Client: What surface of the target, a universal stress protein, does this minibinder cover?

Consultant: Its two helices lie across a target helix bearing aromatic and charged side chains, and a neighbouring loop rich in serine and leucine. All structures and outcomes here are computed predictions, not measurements.

Client: The target sequence is: MYKKILLPVDVFEMDLSDKAVRHAEFLATAENGEITLLNVLPNSSRSLLRGFTADIRKFEAYMKEESEKKMREVARLFDIPMSRIHTRVVFGNVRDEILAISNNEEFDVIVVGSRKPGISTHLLGSNAESILRYAKTPVLVVR

The starting binder is: SDAEFIGLTPEQKAKRVKELYNALEKLENFVSRIEAAPAETQIERVKVVLRLATKLRTILELLNVSTERIDRLIDRIKALIAKLEQ

The two are predicted to dock like this:
Amino acid sequence: MYKKILLPVDVFEMDLSDKAVRHAEFLATAENGEITLLNVLPNSSRSLLRGFTADIRKFEAYMKEESEKKMREVARLFDIPMSRIHTRVVFGNVRDEILAISNNEEFDVIVVGSRKPGISTHLLGSNAESILRYAKTPVLVVR
Amino acid sequence: SDAEFIGLTPEQKAKRVKELYNALEKLENFVSRIEAAPAETQIERVKVVLRLATKLRTILELLNVSTERIDRLIDRIKALIAKLEQ
């Protein structure tokens, strides 16, 4: 049933003891499913820094490389085989990217938290309402 | 040219200021991560960030917005470069 799980995270702030992470691990274990860790990086304000396009592109590349490295480190700490953990880093608006990926790809569930500001895997709490409203994929909101 | 930051309506200025602070926060977070685990291989990255921070400072001045926060970041960046070049 839940074979393909989308788990949006803020990879630099996430806590593996967080309930949403633990729920995703449980579902993946129970169903021999796969977890996609998704980190959405904010767009750079390229219009603000016109004339510094090369430096902006370098900085964005540095941020993406840093995120990808951290995602690989975090993936090794999940209690499921590495072959069942996929990492993705995209630039954009958090809500828009989650909805685009979930609506255009075959995910079975999106796991999000809504409870604690400061527990960074759930900085999506303010976005959870929009995800629930517009997602075409089942959403598991972990309180 | 910095002309696009002149003659803005209050709404346009507020939008630009929000974008500037978002960019500043990204630079601050990136610098903090390097400060926590400095490596000589990161010198070029820190110099790129210095150039971007300097441009943000100029824009903040053009918008008549405080440069105190960006000045503190620039000081941190310069100290980090000095440390990495030792």

Would I regret ordering the binder mutation p.Phe30Ser?

Consultant: Probably; predicted binding gets worse. Phe30, on the binder's first helix, rests against target Phe59, Tyr62 and Glu66. Serine keeps only Phe59, and a new salt bridge from binder Arg45 to target Glu66 apparently cannot make up for the missing ring.

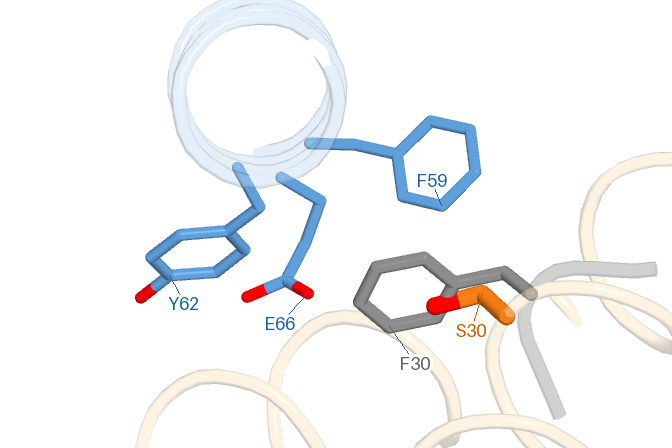
Binder p.Phe30Ser, with the old side chain gray, the new one orange, and target Phe59, Tyr62 and Glu66 blue. Each close-up shows one of several predicted models, with close polar atoms joined by dashes; the discussion ignores those that don't recur across predictions.

Client: I'm planning p.Leu27Thr. What happens to binding?

Consultant: It is predicted to decrease. Leu27, on the first helix, sits against target Phe59. The smaller, more polar threonine hardly reaches that ring, probably leaving it less well covered.

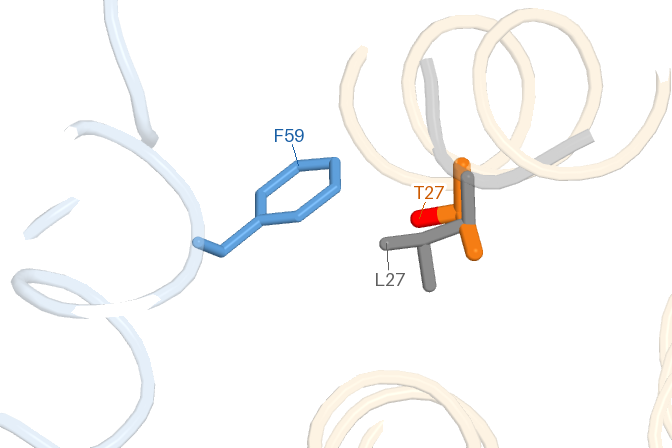
Binder p.Leu27Thr beside target Phe59.

Client: Which way does binding move with p.Arg45Tyr?

Consultant: Sharply downward, by prediction. Arg45, on the second helix, lies against target Tyr62 and forms a salt bridge with Glu65. This candidate cannot be placed reliably, so its contacts offer no explanation.

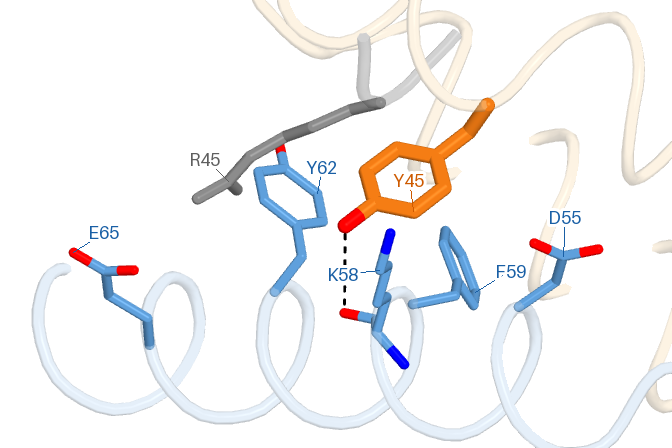
Binder p.Arg45Tyr with target Lys58, Tyr62 and Glu65.

Client: Would p.Lys55Arg bind weaker or stronger than the reference, our best design so far?

Consultant: Stronger, the predictions say, so it becomes the reference. Both side chains meet target Leu49 and Phe52 from the second helix. Arginine's flat guanidinium group may cover them better, though the unchanged contacts don't establish that.

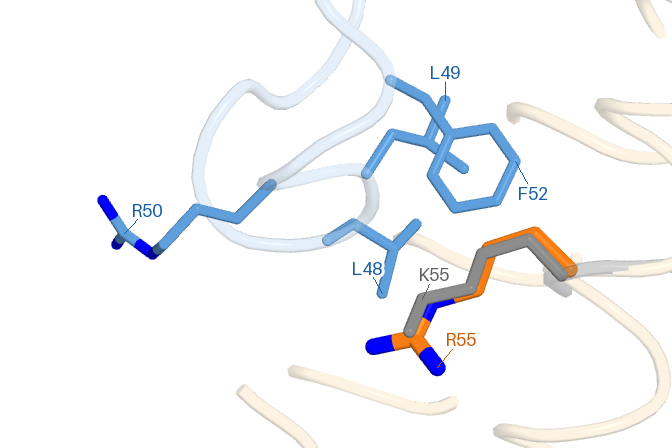
Binder p.Lys55Arg with target Leu48, Leu49, Arg50 and Phe52.

Client: With Arg55 in place, is p.Arg45Tyr bad news?

Consultant: Yes, predicted binding is far worse. Tyrosine touches target Lys58 and Tyr62, without the Glu65 bridge. Other contacts shift: binder Ile34 and Thr41 gain target Tyr62, while binder Leu27 leaves Phe59, and binder Phe30 and Arg33 stop packing against Glu66. The bulky ring may disturb how the helices sit.

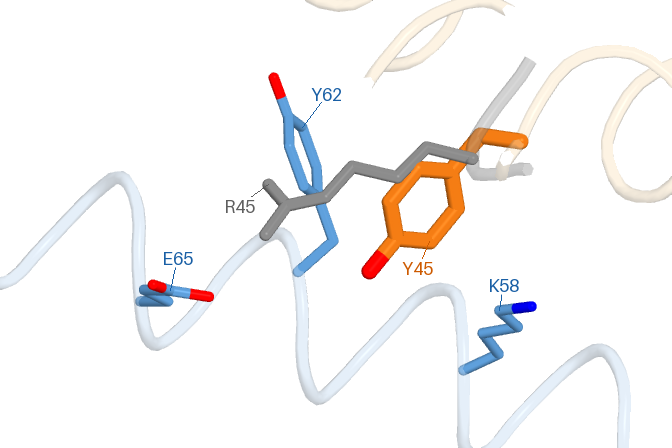
Binder p.Arg45Tyr near target Lys58, Tyr62 and Glu65.

Client: Is p.Leu27Ile an order I'd regret?

Consultant: Not really; predicted binding is about unchanged, and the reference stays. Unlike threonine, isoleucine keeps contact with target Phe59, suggesting that hydrophobic bulk matters more here than branching.

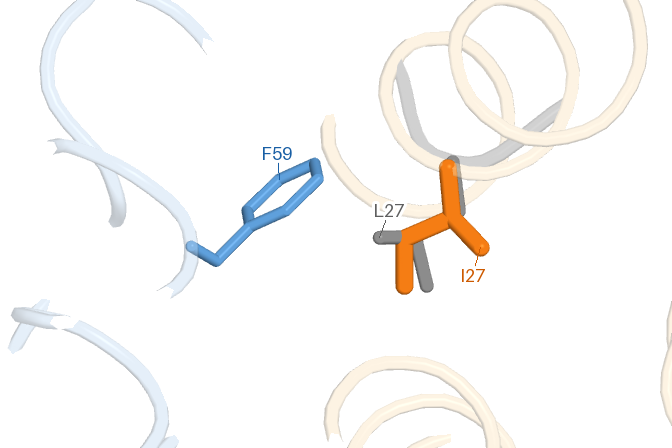
Binder p.Leu27Ile beside target Phe59.

Client: What happens if I introduce p.Arg16Ile?

Consultant: Predicted binding falls steeply. Arg16, on the first helix, hydrogen-bonds to target Ser47, which isoleucine's side chain cannot do. That loss may contribute, but the candidate has no dependable placement to confirm it.

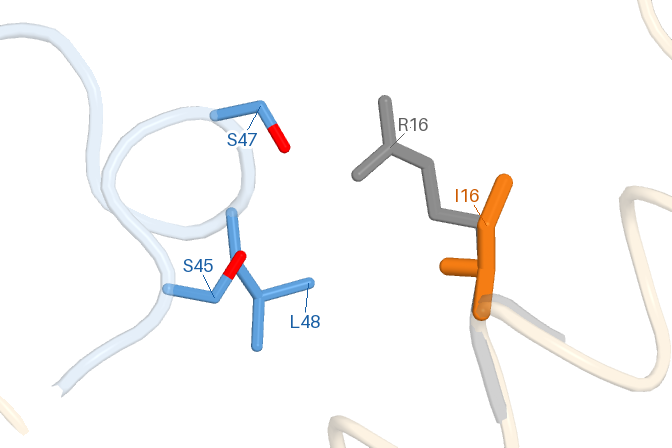
Binder p.Arg16Ile, laid onto the reference's pose, with target Ser45, Ser47 and Leu48.

Client: In which direction does p.Lys26Val take binding?

Consultant: Upward, by prediction, and it joins Arg55 in the reference. Lys26, on the first helix, touches target Pro42 and hydrogen-bonds to the Asn43 backbone. Valine gives up that bond but contacts both Pro42 and Phe59, so a compact nonpolar group seems to suit this patch.

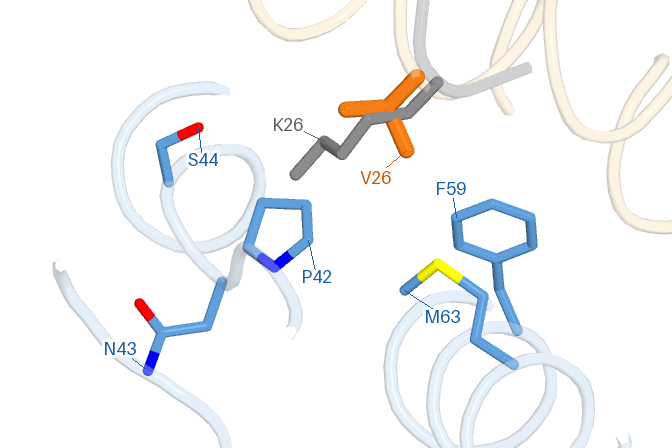
Binder p.Lys26Val with target Pro42, Asn43, Phe59 and Met63.

Client: Would p.Phe5Tyr bind weaker or stronger?

Consultant: Probably neither; the predictions are roughly equal, so Phe5 stays. Either ring reaches target Leu48 from a binder loop. Tyrosine adds a hydrogen bond to that residue's backbone, while binder Ile59 loses touch with it, perhaps cancelling the gain.

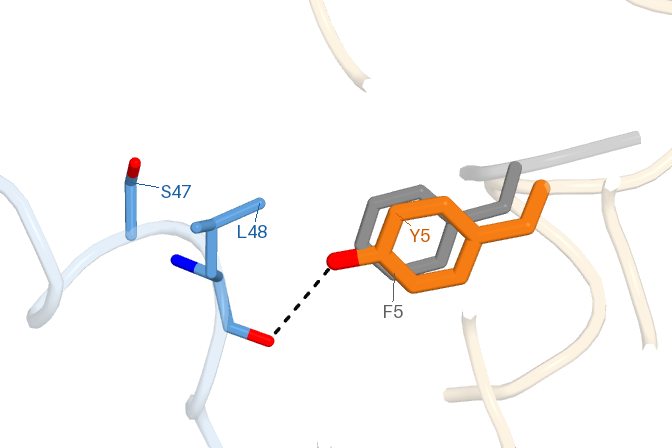
Binder p.Phe5Tyr with target Ser47 and Leu48.

Client: Is p.Glu44Arg bad news?

Consultant: Neither good nor bad for predicted binding, and it isn't kept. Glu44, on the second helix, pairs with target Lys58. Arginine loses that salt bridge and only grazes target Tyr62, so the pairing appears dispensable.

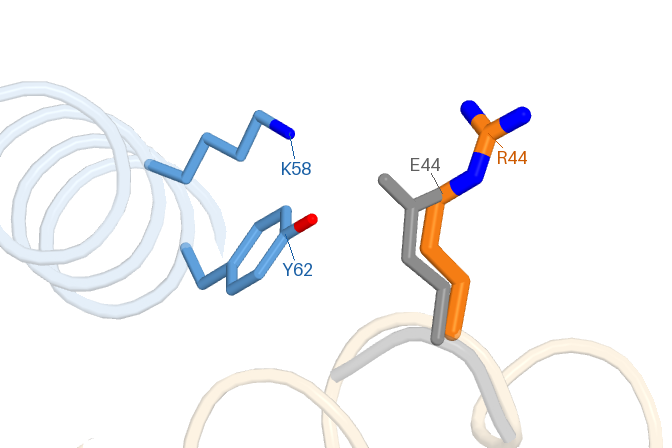
Binder p.Glu44Arg with target Lys58 and Tyr62.

Client: Would I regret p.Ala23Gln?

Consultant: No, it improves predicted binding and enters the reference. Ala23, on the first helix, scarcely reaches target Ser45 and Leu48. Glutamine lies against target Ser44 and Leu49 and hydrogen-bonds to the Ser45 backbone. Its length and polar tip plausibly suit this loop, although nearby leucine contacts also rearrange.

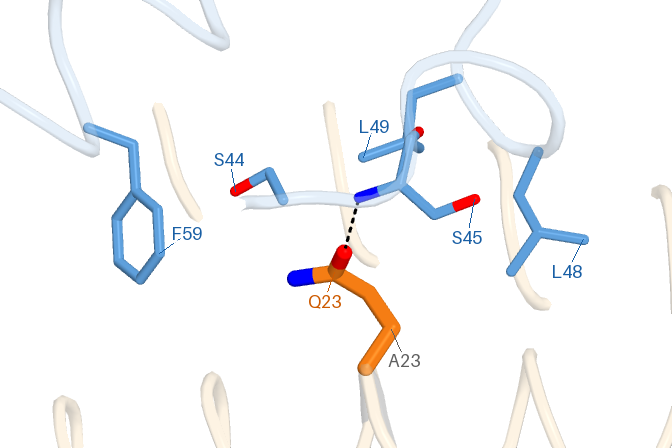
Binder p.Ala23Gln with target Ser44, Ser45, Leu48 and Leu49.

Client: I'm considering p.Arg51Phe. What happens?

Consultant: Binding is expected to drop greatly. Arg51, on the second helix, forms a salt bridge with target Asp55, despite the positive Lys58 nearby. Phenylalanine cannot pair with that acid, a possible cause, though the candidate's position on the target is uncertain.

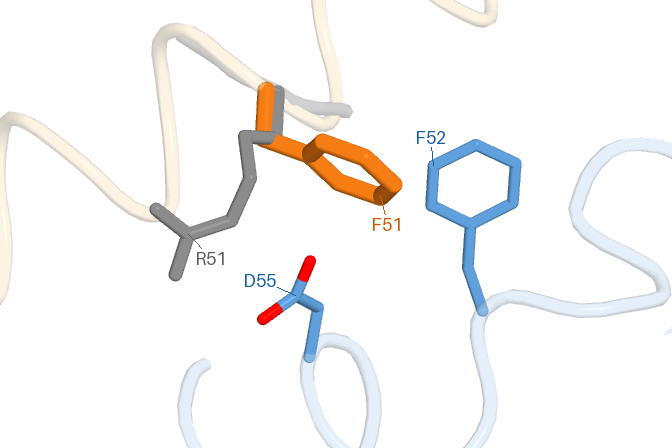
Binder p.Arg51Phe, laid onto the reference's pose, with target Phe52 and Asp55.

Client: Which way does p.Leu52Trp shift binding?

Consultant: Far downward in the predictions. Leu52, on the second helix, nestles among target Leu49, Phe52, Asp55 and Phe59. No trustworthy arrangement emerges for tryptophan, which may be too large for that space.

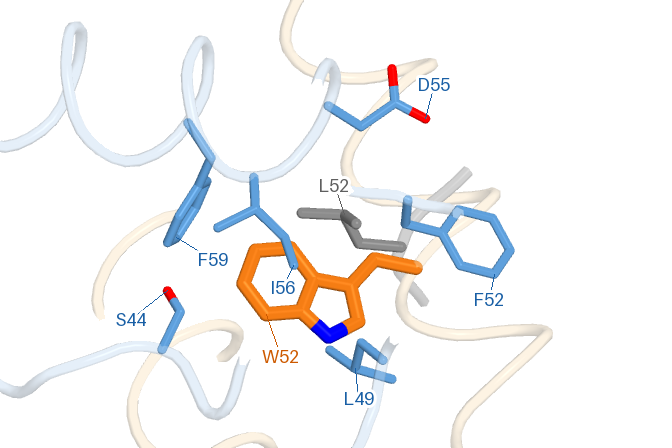
Binder p.Leu52Trp with target Leu49, Phe52, Asp55 and Phe59.

Client: Is p.Arg45Ala weaker than the reference, or stronger?

Consultant: Roughly equal in predicted binding, so Arg45 remains. Alanine still touches target Tyr62 but loses the Glu65 bridge. This suggests that tyrosine's trouble here comes from its bulk or shape, more than from the missing charge.

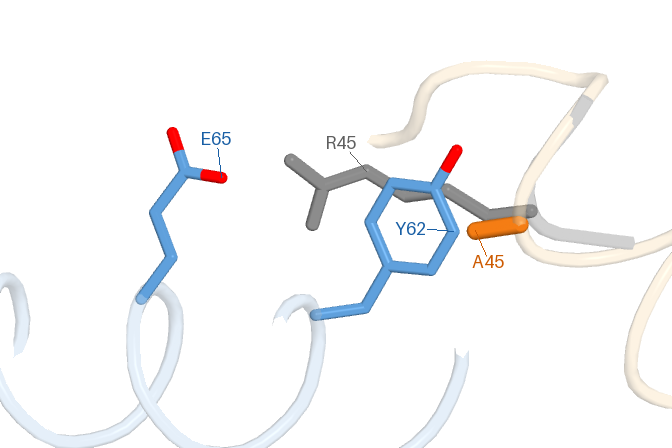
Binder p.Arg45Ala with target Tyr62 and Glu65.

Client: Does p.Arg45Gln spell bad news?

Consultant: No, nor good; modelled binding holds level, and the reference stands. Glutamine also keeps target Tyr62 without the Glu65 salt bridge, again implying that the charge is optional.

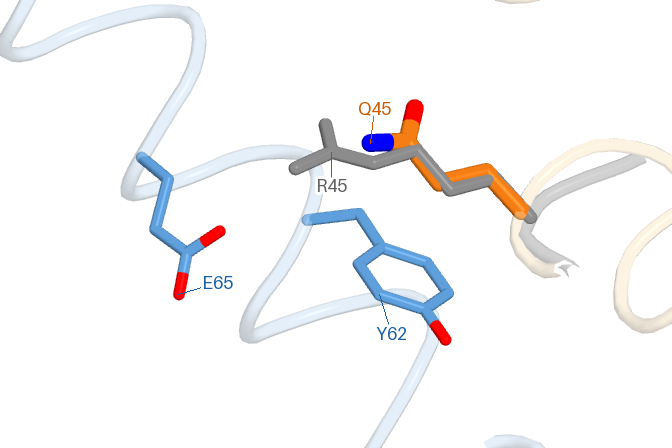
Binder p.Arg45Gln with target Tyr62 and Glu65.

Client: Would I regret ordering p.Ile59Val?

Consultant: Not really; expected binding is about the same, and Ile59 stays. On the second helix, isoleucine contacts target Leu48, which the shorter valine merely brushes. Binder Leu20 and Arg55 gain contacts with that leucine, possibly compensating.

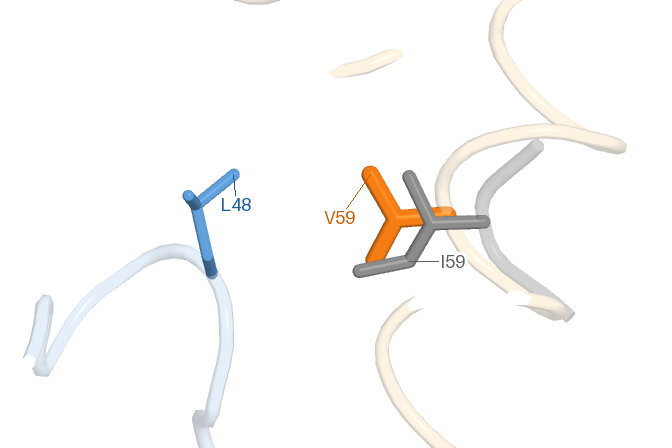
Binder p.Ile59Val beside target Leu48.

Client: What happens to binding with p.Leu52Lys?

Consultant: It is predicted to decrease severely, with no reliable bound arrangement. Lysine would put a charge where leucine meets target Leu49, Phe52 and Phe59. Burying it is probably costly, even with target Asp55 close by.

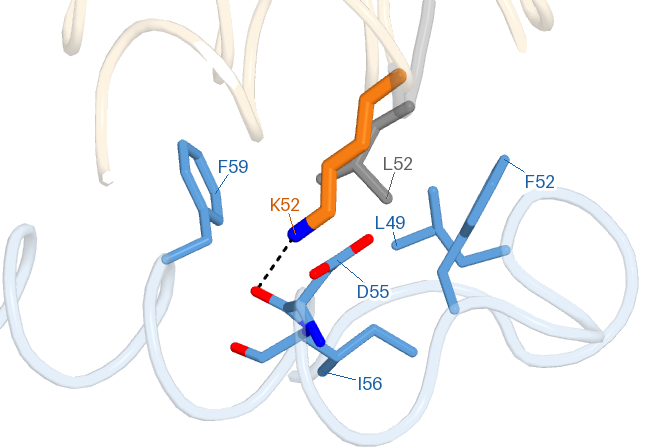
Binder p.Leu52Lys with target Leu49, Phe52, Asp55 and Phe59.

Client: And the direction for p.Ile59Met?

Consultant: No clear change is predicted, so it isn't adopted. Methionine preserves isoleucine's contact with target Leu48, and this position seems to accept several nonpolar shapes.

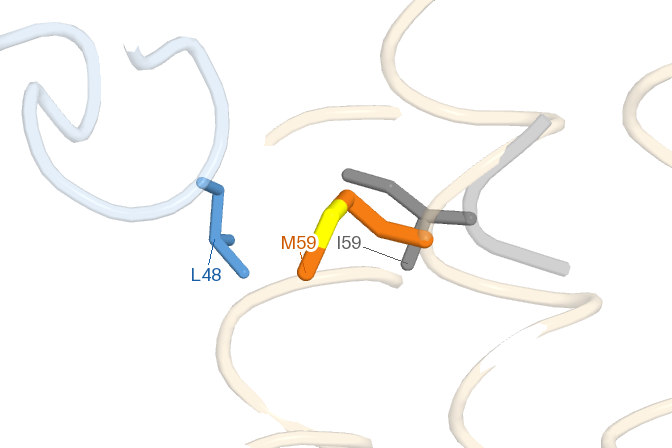
Binder p.Ile59Met beside target Leu48.

Client: Which candidate ranks best overall?

Consultant: The one carrying p.Ala23Gln/p.Lys26Val/p.Lys55Arg. Its predicted binding is far better than the starting binder's, and its interface is modelled with confidence.

Its sequence is: SDAEFIGLTPEQKAKRVKELYNQLEVLENFVSRIEAAPAETQIERVKVVLRLATRLRTILELLNVSTERIDRLIDRIKALIAKLEQ

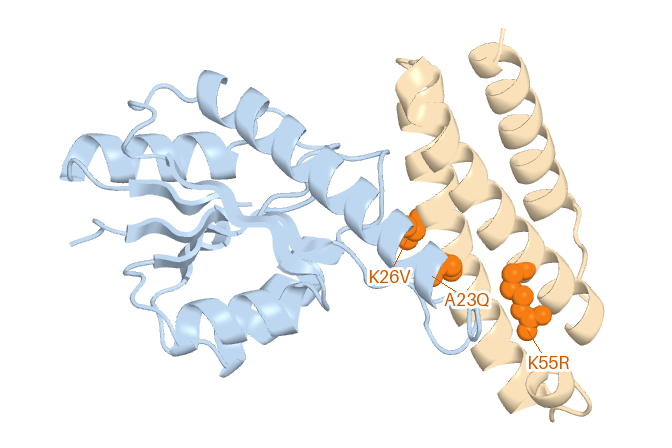
The whole final complex, with the target pale blue, the binder pale orange, and the mutated side chains Gln23, Val26 and Arg55 as orange spheres.

Client: What does this target want from a binder?

Consultant: The predictions favor a close-fitting hydrophobic centre around target Phe59. The binder supplies it with compact Val26, leucine or isoleucine at 27, aromatic Phe30 and Leu52. Along the target loop, they favor longer polar side chains: binder Gln23 reaching the Ser45 backbone, binder Arg16 bonding to Ser47, and binder Arg55 covering Leu49 and Phe52. Binder Arg51, opposite target Asp55, also looks worth keeping.

Salt bridges are not equally valuable, since those from binder positions 44 and 45 can each go at little predicted cost. Binder positions 5 and 59 tolerate similar side chains. The predictions disfavor small polar residues at 27 or 30, tryptophan or lysine at 52, tyrosine at 45, and the hydrophobic replacements isoleucine at 16 and phenylalanine at 51.